Target, a bacterial DUF2185 domain-containing protein (possibly one domain of it): MGRRVRAGDRSILDVLLGMDKQFKLGPDDLRPLATGRGGCVATDGIVVDGRLVGVMIREATNRPNDSGWMFEGAGESPEEVTDRSRWGVYDVNTIANYDPAIIEHLDAPPGTVCLRDPSGIIRLPEGAARAFLSRE

Starting design, a 75-residue minibinder with four helices: RKMTLEEFAEEFIEEVLDEEDLDDAIDELEEFAEEYIGGDDAEEYFAARGWDEESFVAWVAYAIYYYIKLYFRYK

Modelled complex:
């Protein structure tokens, strides 16, 4: 590290962060639904394609502003969710604007797994959540 | 030629993991992020992610950190 990057240059950071993504919601569309909860990661299925959340997983974190949440869009294939270029970092509130159904689960502890079914987003029992997370 | 995302991630990971833990490298990532400027239009783009200007440097550093975590997760 230590190299400076000048303004206006397309940089490796632009590529790394996927700066050319076309988000469904612009900054003026975002409302304070779940503020103050830190950052999370989510797939383009949600923020680019506009899908509801299909999977939400909370992992333990040692970072003060990291919520530990990971969000996958409903109906995303294994190939889509394992494609690193389809993931991005967001404020948790941003994902809540795409799918407010996540809000009631945001206080759930690390290790929590929630899945979408026809009735909404359901929280897996502890044993099922462990089984889900132990897959390779 | 321009580096691919994978090439950048591999070089950064090798450098960091050879010398220090990723968690310990976060301050260096914040220092790197302070020098990064995406231009005026880039700030609007980051705002759509929910990133506030006051914490922009911290957000950039955590974005790099999360990407590296995803690199190991989906190897």
């Amino acid at each position: 590290m230590g190299r400076r990057v000048r303004a206006g240059d397309r940089s490796i950071l632009d590529v790394l962060l996927g700066m050319d993504k076309q988000f469904k919601l612009g900054p003026d569309d975002l409302r304070p639904l779940a503020t103050g909860r830190g950052g999370c990661v989510a797939t383009d299925g949600i923020v680019v394609d506009g899908r509801l959340v299909g999977v939400m997983i909370r992992e333990a974190t040692n970072r003060p502003n990291d919520s530990g949440w990971m969000f996958e869009g409903a109906g995303e294939s294994p190939e889509e969710v394992t494609d690193r270029s389809r993931w991005g970092v967001y404020d948790v509130n941003t994902i809540a604007n795409y799918d407010p159904a996540i809000i009631e689960h945001l206080d759930a502890p690390p290790g929590t797994v929630c899945l979408r079914d026809p009735s909404g987003i359901i929280r897996l029992p502890e044993g099922a959540a462990r089984a889900f997370l132990s897959r390779e | 030629r321009k580096m691919t995302l994978e090439e950048f991630a591999e070089e950064f990971i090798e450098e960091v993991l050879d010398e220090e833990d990723l968690d310990d490298a976060i301050d260096e990532l914040e220092e790197f992020a302070e020098e990064y400027i995406g231009g005026d239009d880039a700030e609007e783009y980051f705002a759509a992610r929910g990133w506030d200007e006051e914490s922009f440097v911290a957000w950039v550093a955590y974005a790099i950190y999360y990407y590296i975590k995803l690199y190991f997760r989906y190897k």

The site on the target includes a greasy helix from Ile12 to Leu17, the stretch running on through Phe23 to Pro27, and strands bearing Gly39, Val41, Trp87, Val89, Tyr90 and Asp91. Nearby lie the charged Glu59, Arg63, Asp66 and Arg84. All structures and effects here come from computation, not from experiment. Each round mutates the best binder so far, called the parent.

Tyr65, in the binder's fourth helix, rests against target Arg63. What follows from mutating Tyr65 to Phe? Predicted binding is about the same, and the parent stays. Phe65 makes no lasting target contact, which suggests that the hydroxyl and the contact with Arg63 contribute little.

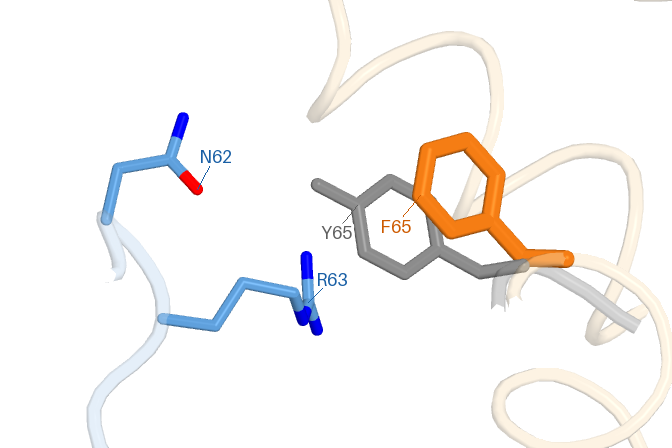
Tyr65 to Phe near target Asn62 and Arg63, with the old side chain gray, the new one orange and target residues blue. Only one of the repeated predictions is pictured each time, with dashes for its possible hydrogen bonds; the description keeps to bonds found in a majority of the models.

What about Phe12 to Gln, Ala48 to Val and Tyr65 to Leu, where Phe12 has no regular partner, Ala48 meets target Phe23 and Tyr65 meets target Arg63? The variant is expected to be a weaker binder, and it cannot be placed reliably on the target. Branched valine might crowd Phe23, but any of the mutations could be responsible.

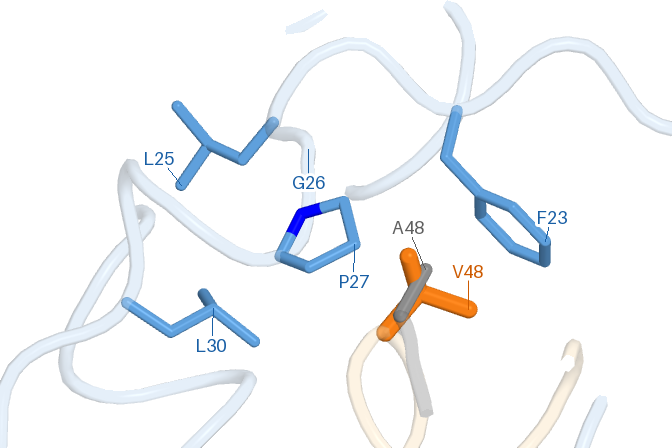
Ala48 to Val beside target Phe23, Leu25 and Pro27.

Binder Trp51 packs against target Val89 and hydrogen-bonds to its backbone, Tyr67 touches target Leu16, and Tyr74 engages target Thr82, Arg84 and Trp87. How do Trp51 to Val, Tyr67 to Lys and Tyr74 to Asn fare? They bring a predicted loss, with no dependable model of the complex. Removing so much aromatic surface probably leaves hydrophobic patches uncovered.

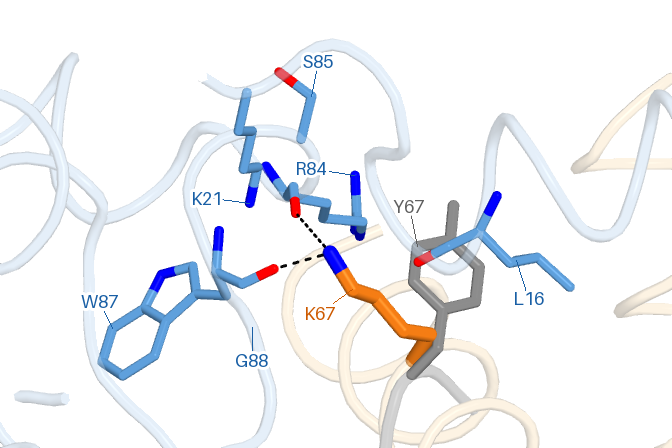
Tyr67 to Lys near target Leu16, Arg84 and Trp87.

In the fourth helix, Trp59 lies against target Gly39, Val89, Tyr90 and Asp91, while Tyr62 grazes target Arg63, Asn65 and Val89. What do Trp59 to Phe and Tyr62 to Phe do? Weaker binding is expected, and the binder's position becomes uncertain. Trp59 has the closer contacts, but this round cannot separate the mutations.

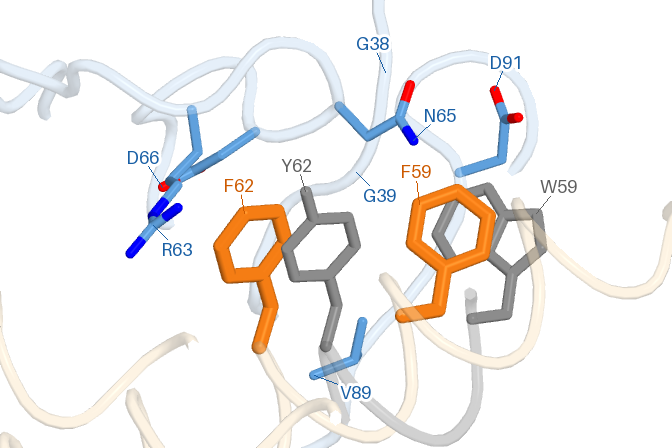
Tyr62 to Phe and Trp59 to Phe near target Gly39, Asp66 and Val89.

Arg49, in the third helix, packs on target Phe23 and Tyr90 and hydrogen-bonds to the backbone of target Leu17 and Val89, while its own backbone bonds to target Asp91 and Thr94. What if Arg49 to Glu accompanies Trp59 to Phe, against the target's strands? This is a predicted loss, without a trustworthy pose. Glutamate cannot donate hydrogen bonds to backbone carbonyls as arginine does, though Phe59 may account for the result alone.

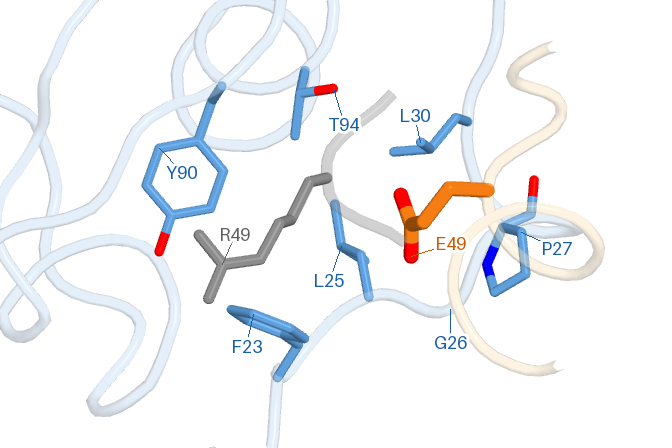
Arg49 to Glu, overlaid on the parent's pose, near target Phe23, Tyr90 and Thr94.

Phe8, in the first helix, contacts target Ile12 and Leu16. How does Phe8 to Leu compare? Binding is predicted to be little changed, so the parent is retained. Leu8 has no consistent partner, the binder shifts, and its Tyr45 loses hydrogen bonds to target Gly18 and Met19. These contacts appear dispensable.

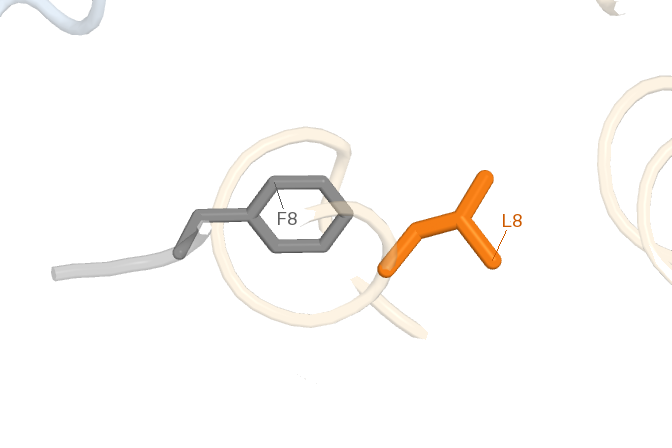
Phe8 to Leu, with the parent overlaid on the new pose and no target residue close enough to draw.

In the second helix, Asp24 brushes target Arg63 and Ile26 packs against it, while Phe46, in the third, covers target Leu17 and Met19. What comes of Asp24 to Arg, Ile26 to Val and Phe46 to His? The design is expected to be a weaker binder, and no clear arrangement emerges. Charge repulsion near Arg63 and a polar ring on a greasy patch are both plausible causes.

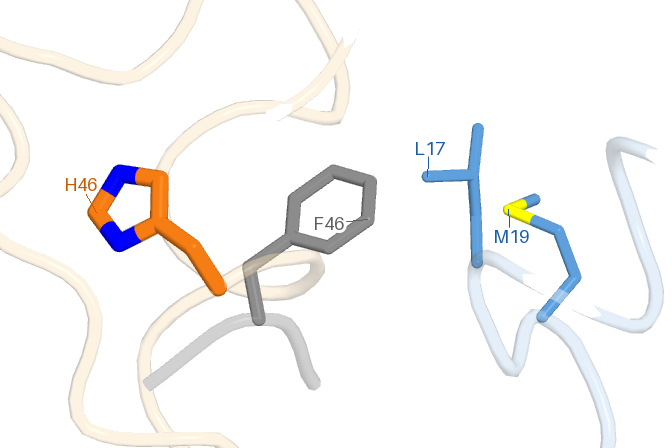
Phe46 to His beside target Leu17 and Met19.

Leu29 has no stable target contact, and Ala48 sits against target Phe23. What is the effect of Leu29 to Ile with Ala48 to Tyr? The pair gives a predicted loss and an unresolved binding mode. As with valine, position 48 may lack room for a larger side chain, although neither substitution is tested alone.

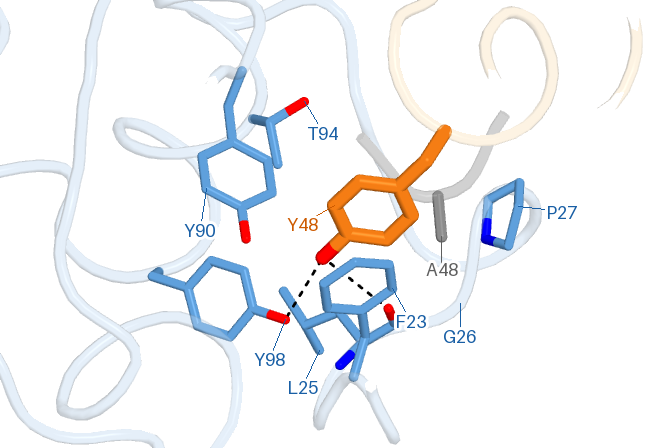
Ala48 to Tyr among target Phe23, Pro27, Tyr90 and Tyr98.

Glu28 only skims target Met1, Ala47 touches target Pro27, and Val60 holds no steady contact. How does the binder respond to Glu28 to Met, Ala47 to Ile and Val60 to Phe? Its predicted binding weakens, and it has no credible placement. Added bulk might disturb the interface or the binder's own packing, but the contacts do not say which.

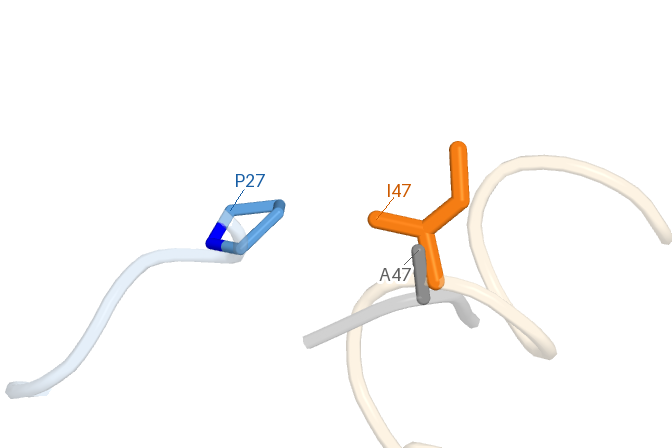
Ala47 to Ile beside target Pro27.

Phe32, in the second helix, leans on target Val5. What does Phe32 to Tyr change? No real difference in binding is predicted, and the parent stands. Tyr32 loses that contact, binder Arg49 gains packing on target Leu17, and binder Tyr45 loosens from target Gly18 and Lys21. The Val5 contact seems to matter little.

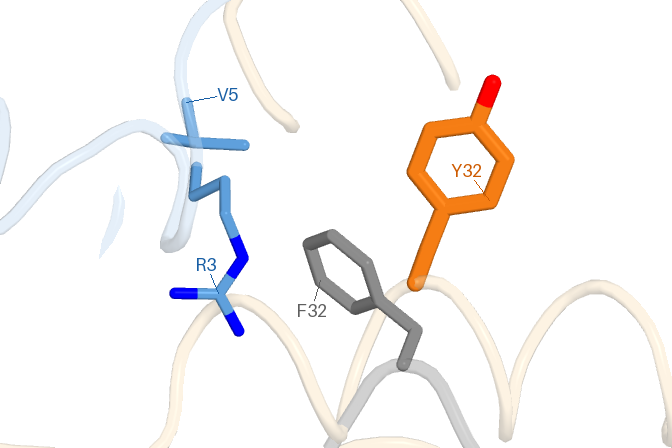
Phe32 to Tyr near target Arg3 and Val5.

Tyr45, in the third helix, hydrogen-bonds to the backbone of target Gly18, Met19 and Lys21 and packs against these and Phe23. What happens with Tyr45 to Asn? The variant is expected to be a stronger binder and becomes the parent. Asn45 still touches Met19 and Phe23, and binder Met3 reaches target Ile12. However, binder Phe46 leaves target Leu17, and binder Arg49 loses its bond to target Val89. The contacts do not explain the gain, though a smaller side chain may sit more easily against this loop.

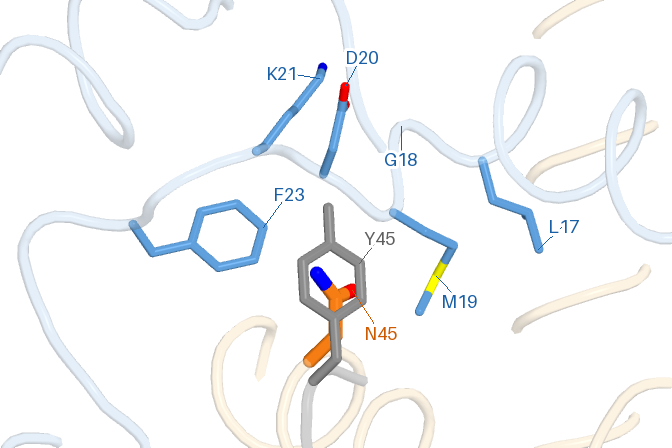
Tyr45 to Asn beside target Gly18, Met19, Lys21 and Phe23.

Glu11 grazes target Arg4, Asp40 has no fixed partner, and Tyr66 packs on target Val41 and Val89. Where do Glu11 to Ile, Asp40 to Asn and Tyr66 to Arg lead? They produce a predicted gain and are all carried forward. Arg66 keeps the valine contacts, Asn40 lightly touches target Asp14, and Ile11 has no regular partner. Binder Tyr74 gains target Trp87, while binder Tyr36 leaves target Arg10. A less negative binder may suit the target's Asp14, Glu59 and Asp66, but no single mutation can take the credit.

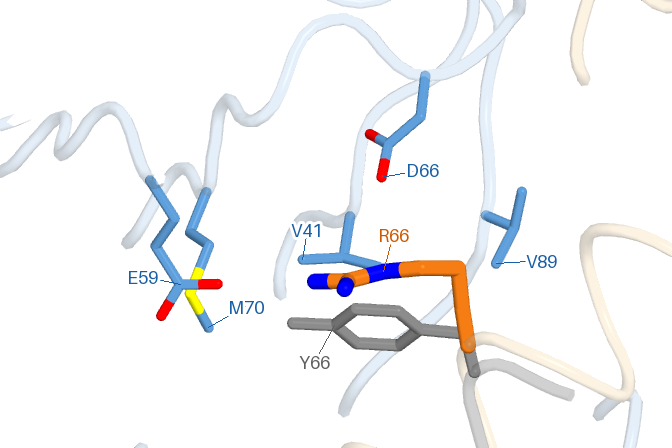
Tyr66 to Arg near target Val41, Glu59, Asp66 and Val89.

Trp59 still spans target Gly39, Val89, Tyr90 and Asp91. What does Trp59 to Phe do by itself? The predicted loss is large, and the complex can no longer be modelled with confidence. Glycine has no side chain, so the broad indole probably fills a space over Gly39 that a single ring cannot.

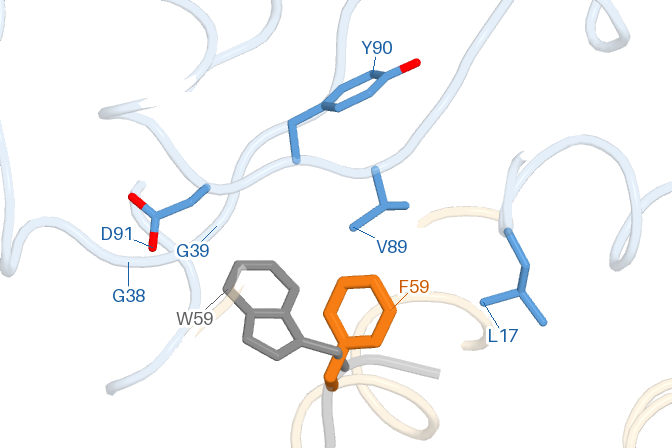
Trp59 to Phe near target Gly39, Val89, Tyr90 and Asp91.

Along the fourth helix, Val60 skims target Leu17, Tyr71 packs on target Arg84, and Arg73 touches target Met70 and forms a salt bridge with target Glu59. What results from Val60 to Thr, Tyr71 to Phe and Arg73 to Glu? A weaker binder is expected. Thr60 still skims Leu17 and Phe71 adds target Trp87, but Glu73 loses its partners, and binder Tyr74 lets go of target Thr82, Arg84 and Trp87. New packing by binder Phe8 and Ile11 does not appear to compensate. The charge reversal facing Glu59 is a likely, though unisolated, cause.

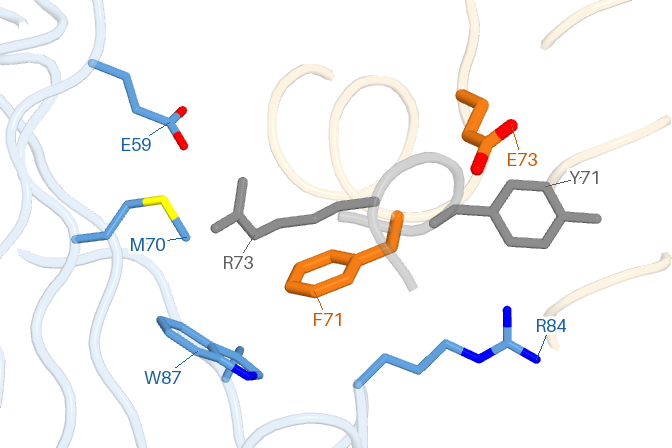
Tyr71 to Phe and Arg73 to Glu near target Glu59, Met70, Arg84 and Trp87.

Ala9 just reaches target Ile12, the backbone of loop residue Gly50 bonds to target Thr94, and Trp59 covers target Gly39 and Val89. How do Ala9 to Phe, Gly50 to Thr and Trp59 to Met turn out? The variant is expected to be a much weaker binder, with no reliable pose. Flexible methionine probably cannot replace the flat indole, and threonine may also strain the loop.

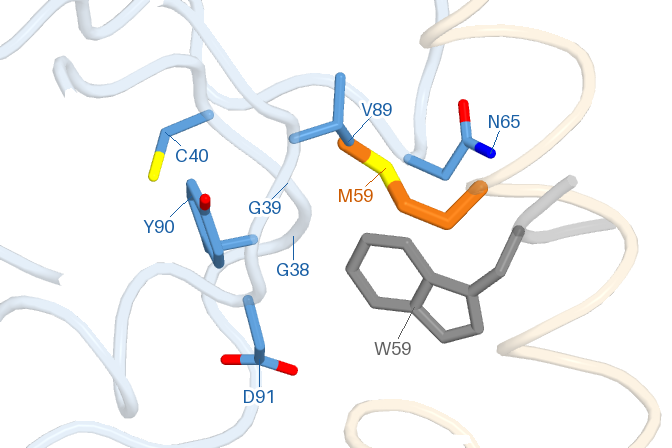
Trp59 to Met, overlaid on the parent's pose, near target Gly39, Val89 and Asp91.

In this parent, Glu6 of the first helix lies against target Ile12, and Ala33 has no lasting target contact. What do Glu6 to Asp and Ala33 to Ile bring? The result is a predicted gain and a new parent. Asp6 forms a salt bridge with target Arg84, as Glu6 does in the starting design, while Ile33 finds no steady partner. Binder Leu5 gains target Ile12 and Val15, and binder Asp23 pairs with target Arg63, though contacts by binder Ile26 and Asn45 lapse. Better charge pairing may help, but Ile33 could also act through the binder's own packing.

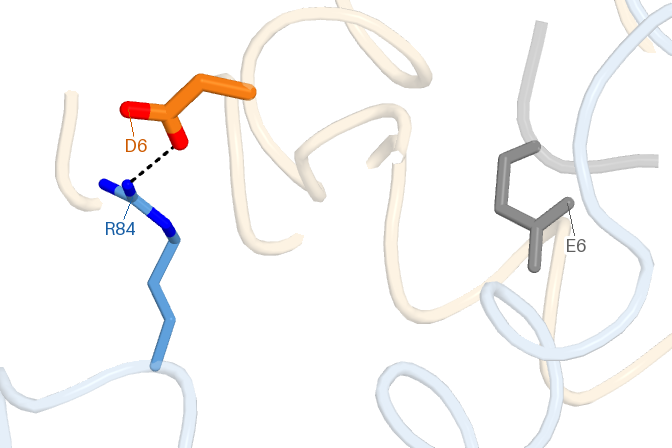
Glu6 to Asp beside target Arg84, with the earlier binder overlaid on the new pose.

Trp59 lies over the strands at target Gly39, Val60 brushes target Leu13 and Leu17, and Ala63 meets target Val89. What about Trp59 to Phe, Val60 to Ser and Ala63 to Val? A large loss is predicted. The binder shifts, and Phe59 touches target Asn65 in place of the strands. Ser60 grazes target Leu17 and Val89, Val63 adds target Val41, and Asp6 loses its salt bridge. Giving up the indole could be explanation enough.

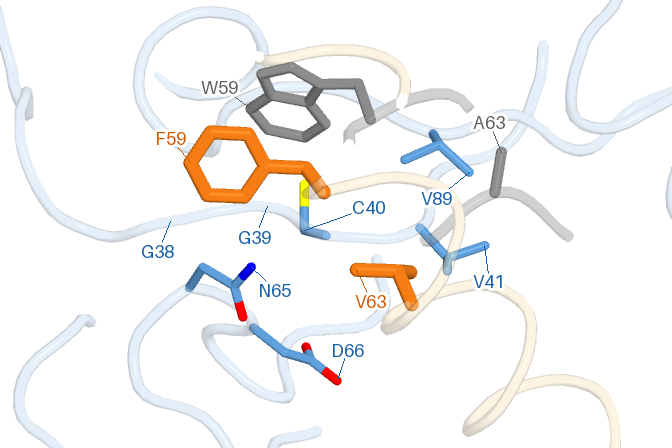
Trp59 to Phe and Ala63 to Val near target Gly39, Val41, Asn65 and Val89.

How does Trp59 to Phe fare alone in the present parent, where the indole contacts target Gly39, Val89, Tyr90 and Asp91? It is expected to be a far weaker binder, and its placement is uncertain. The mutations acquired elsewhere evidently do not make up for the smaller ring.

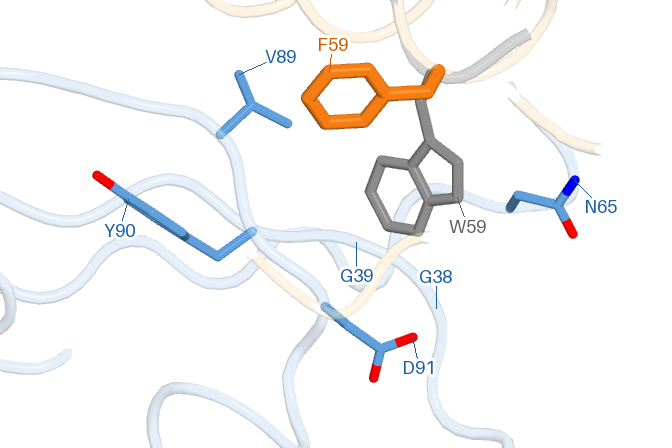
Trp59 to Phe near target Gly39, Asn65, Val89 and Tyr90.

Met3 grazes target Ile12, Arg49 bonds to target Leu17, Asp91 and Thr94 while packing on target Phe23 and Tyr90, and Trp59 covers the strands. What follows from Met3 to Tyr, Arg49 to Lys and Trp59 to Phe? The predicted loss is large, and no convincing complex forms. Lysine lacks arginine's flat guanidinium, but Phe59 alone causes a large predicted loss, so the other mutations cannot be judged.

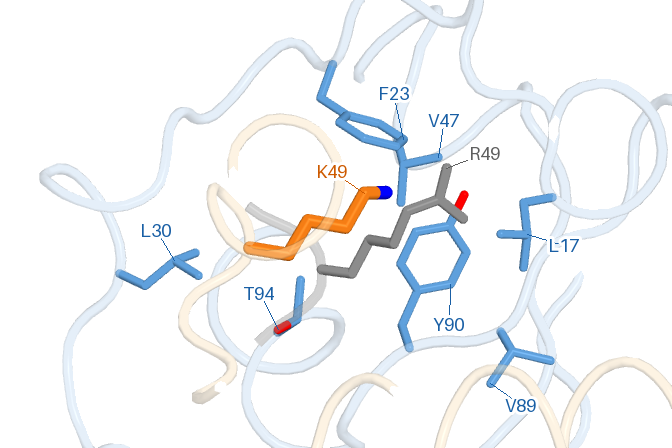
Arg49 to Lys, overlaid on the parent's pose, near target Leu17, Phe23 and Tyr90.

The best design overall carries Glu6 to Asp, Glu11 to Ile, Ala33 to Ile, Asp40 to Asn, Tyr45 to Asn and Tyr66 to Arg. It is expected to be a much stronger binder than the starting design, and its interface is modelled with confidence.

Final design: RKMTLDEFAEIFIEEVLDEEDLDDAIDELEEFIEEYIGGNDAEENFAARGWDEESFVAWVAYAIYRYIKLYFRYK

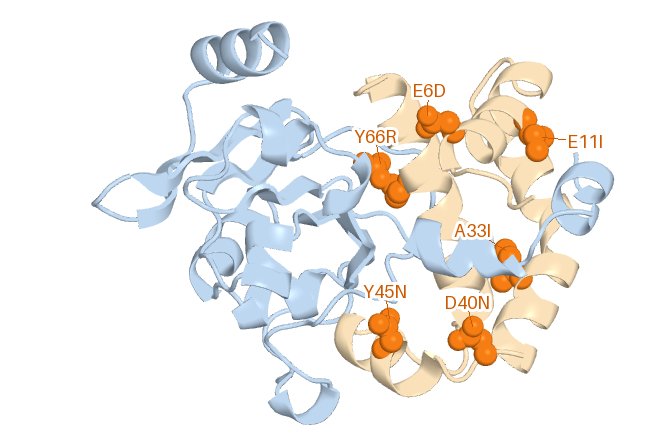
The final complex, with the target pale blue, the binder pale orange and the side chains that differ from the start as orange spheres.

Above all, the predictions favor tryptophan at binder position 59, over target Gly39, Val89, Tyr90 and Asp91. Around it, the modelled interface uses Arg49, Gly50 and Trp51 for hydrogen bonds involving the backbone. Hydrophobic side chains at binder positions 5, 32, 36, 46 and 64 cover the target helix from Ile12 to Leu17, and Tyr74 covers target Thr82 and Trp87. At position 45, asparagine is favored over tyrosine, whereas positions 8, 32 and 65 tolerate the conservative mutations tried.

The predictions also favor complementary charges, although that evidence comes from combined mutations. In the final model, binder Asp6 and Asp23 pair with target Arg84 and Arg63, binder Arg66 with target Asp66, and binder Arg73 with target Glu59 and Glu136. The clearest thing to avoid is shrinking Trp59. More tentatively, the predictions argue against enlarging Ala47 or Ala48, stripping aromatic rings from positions 51, 67 and 74, and reversing the charge at position 73.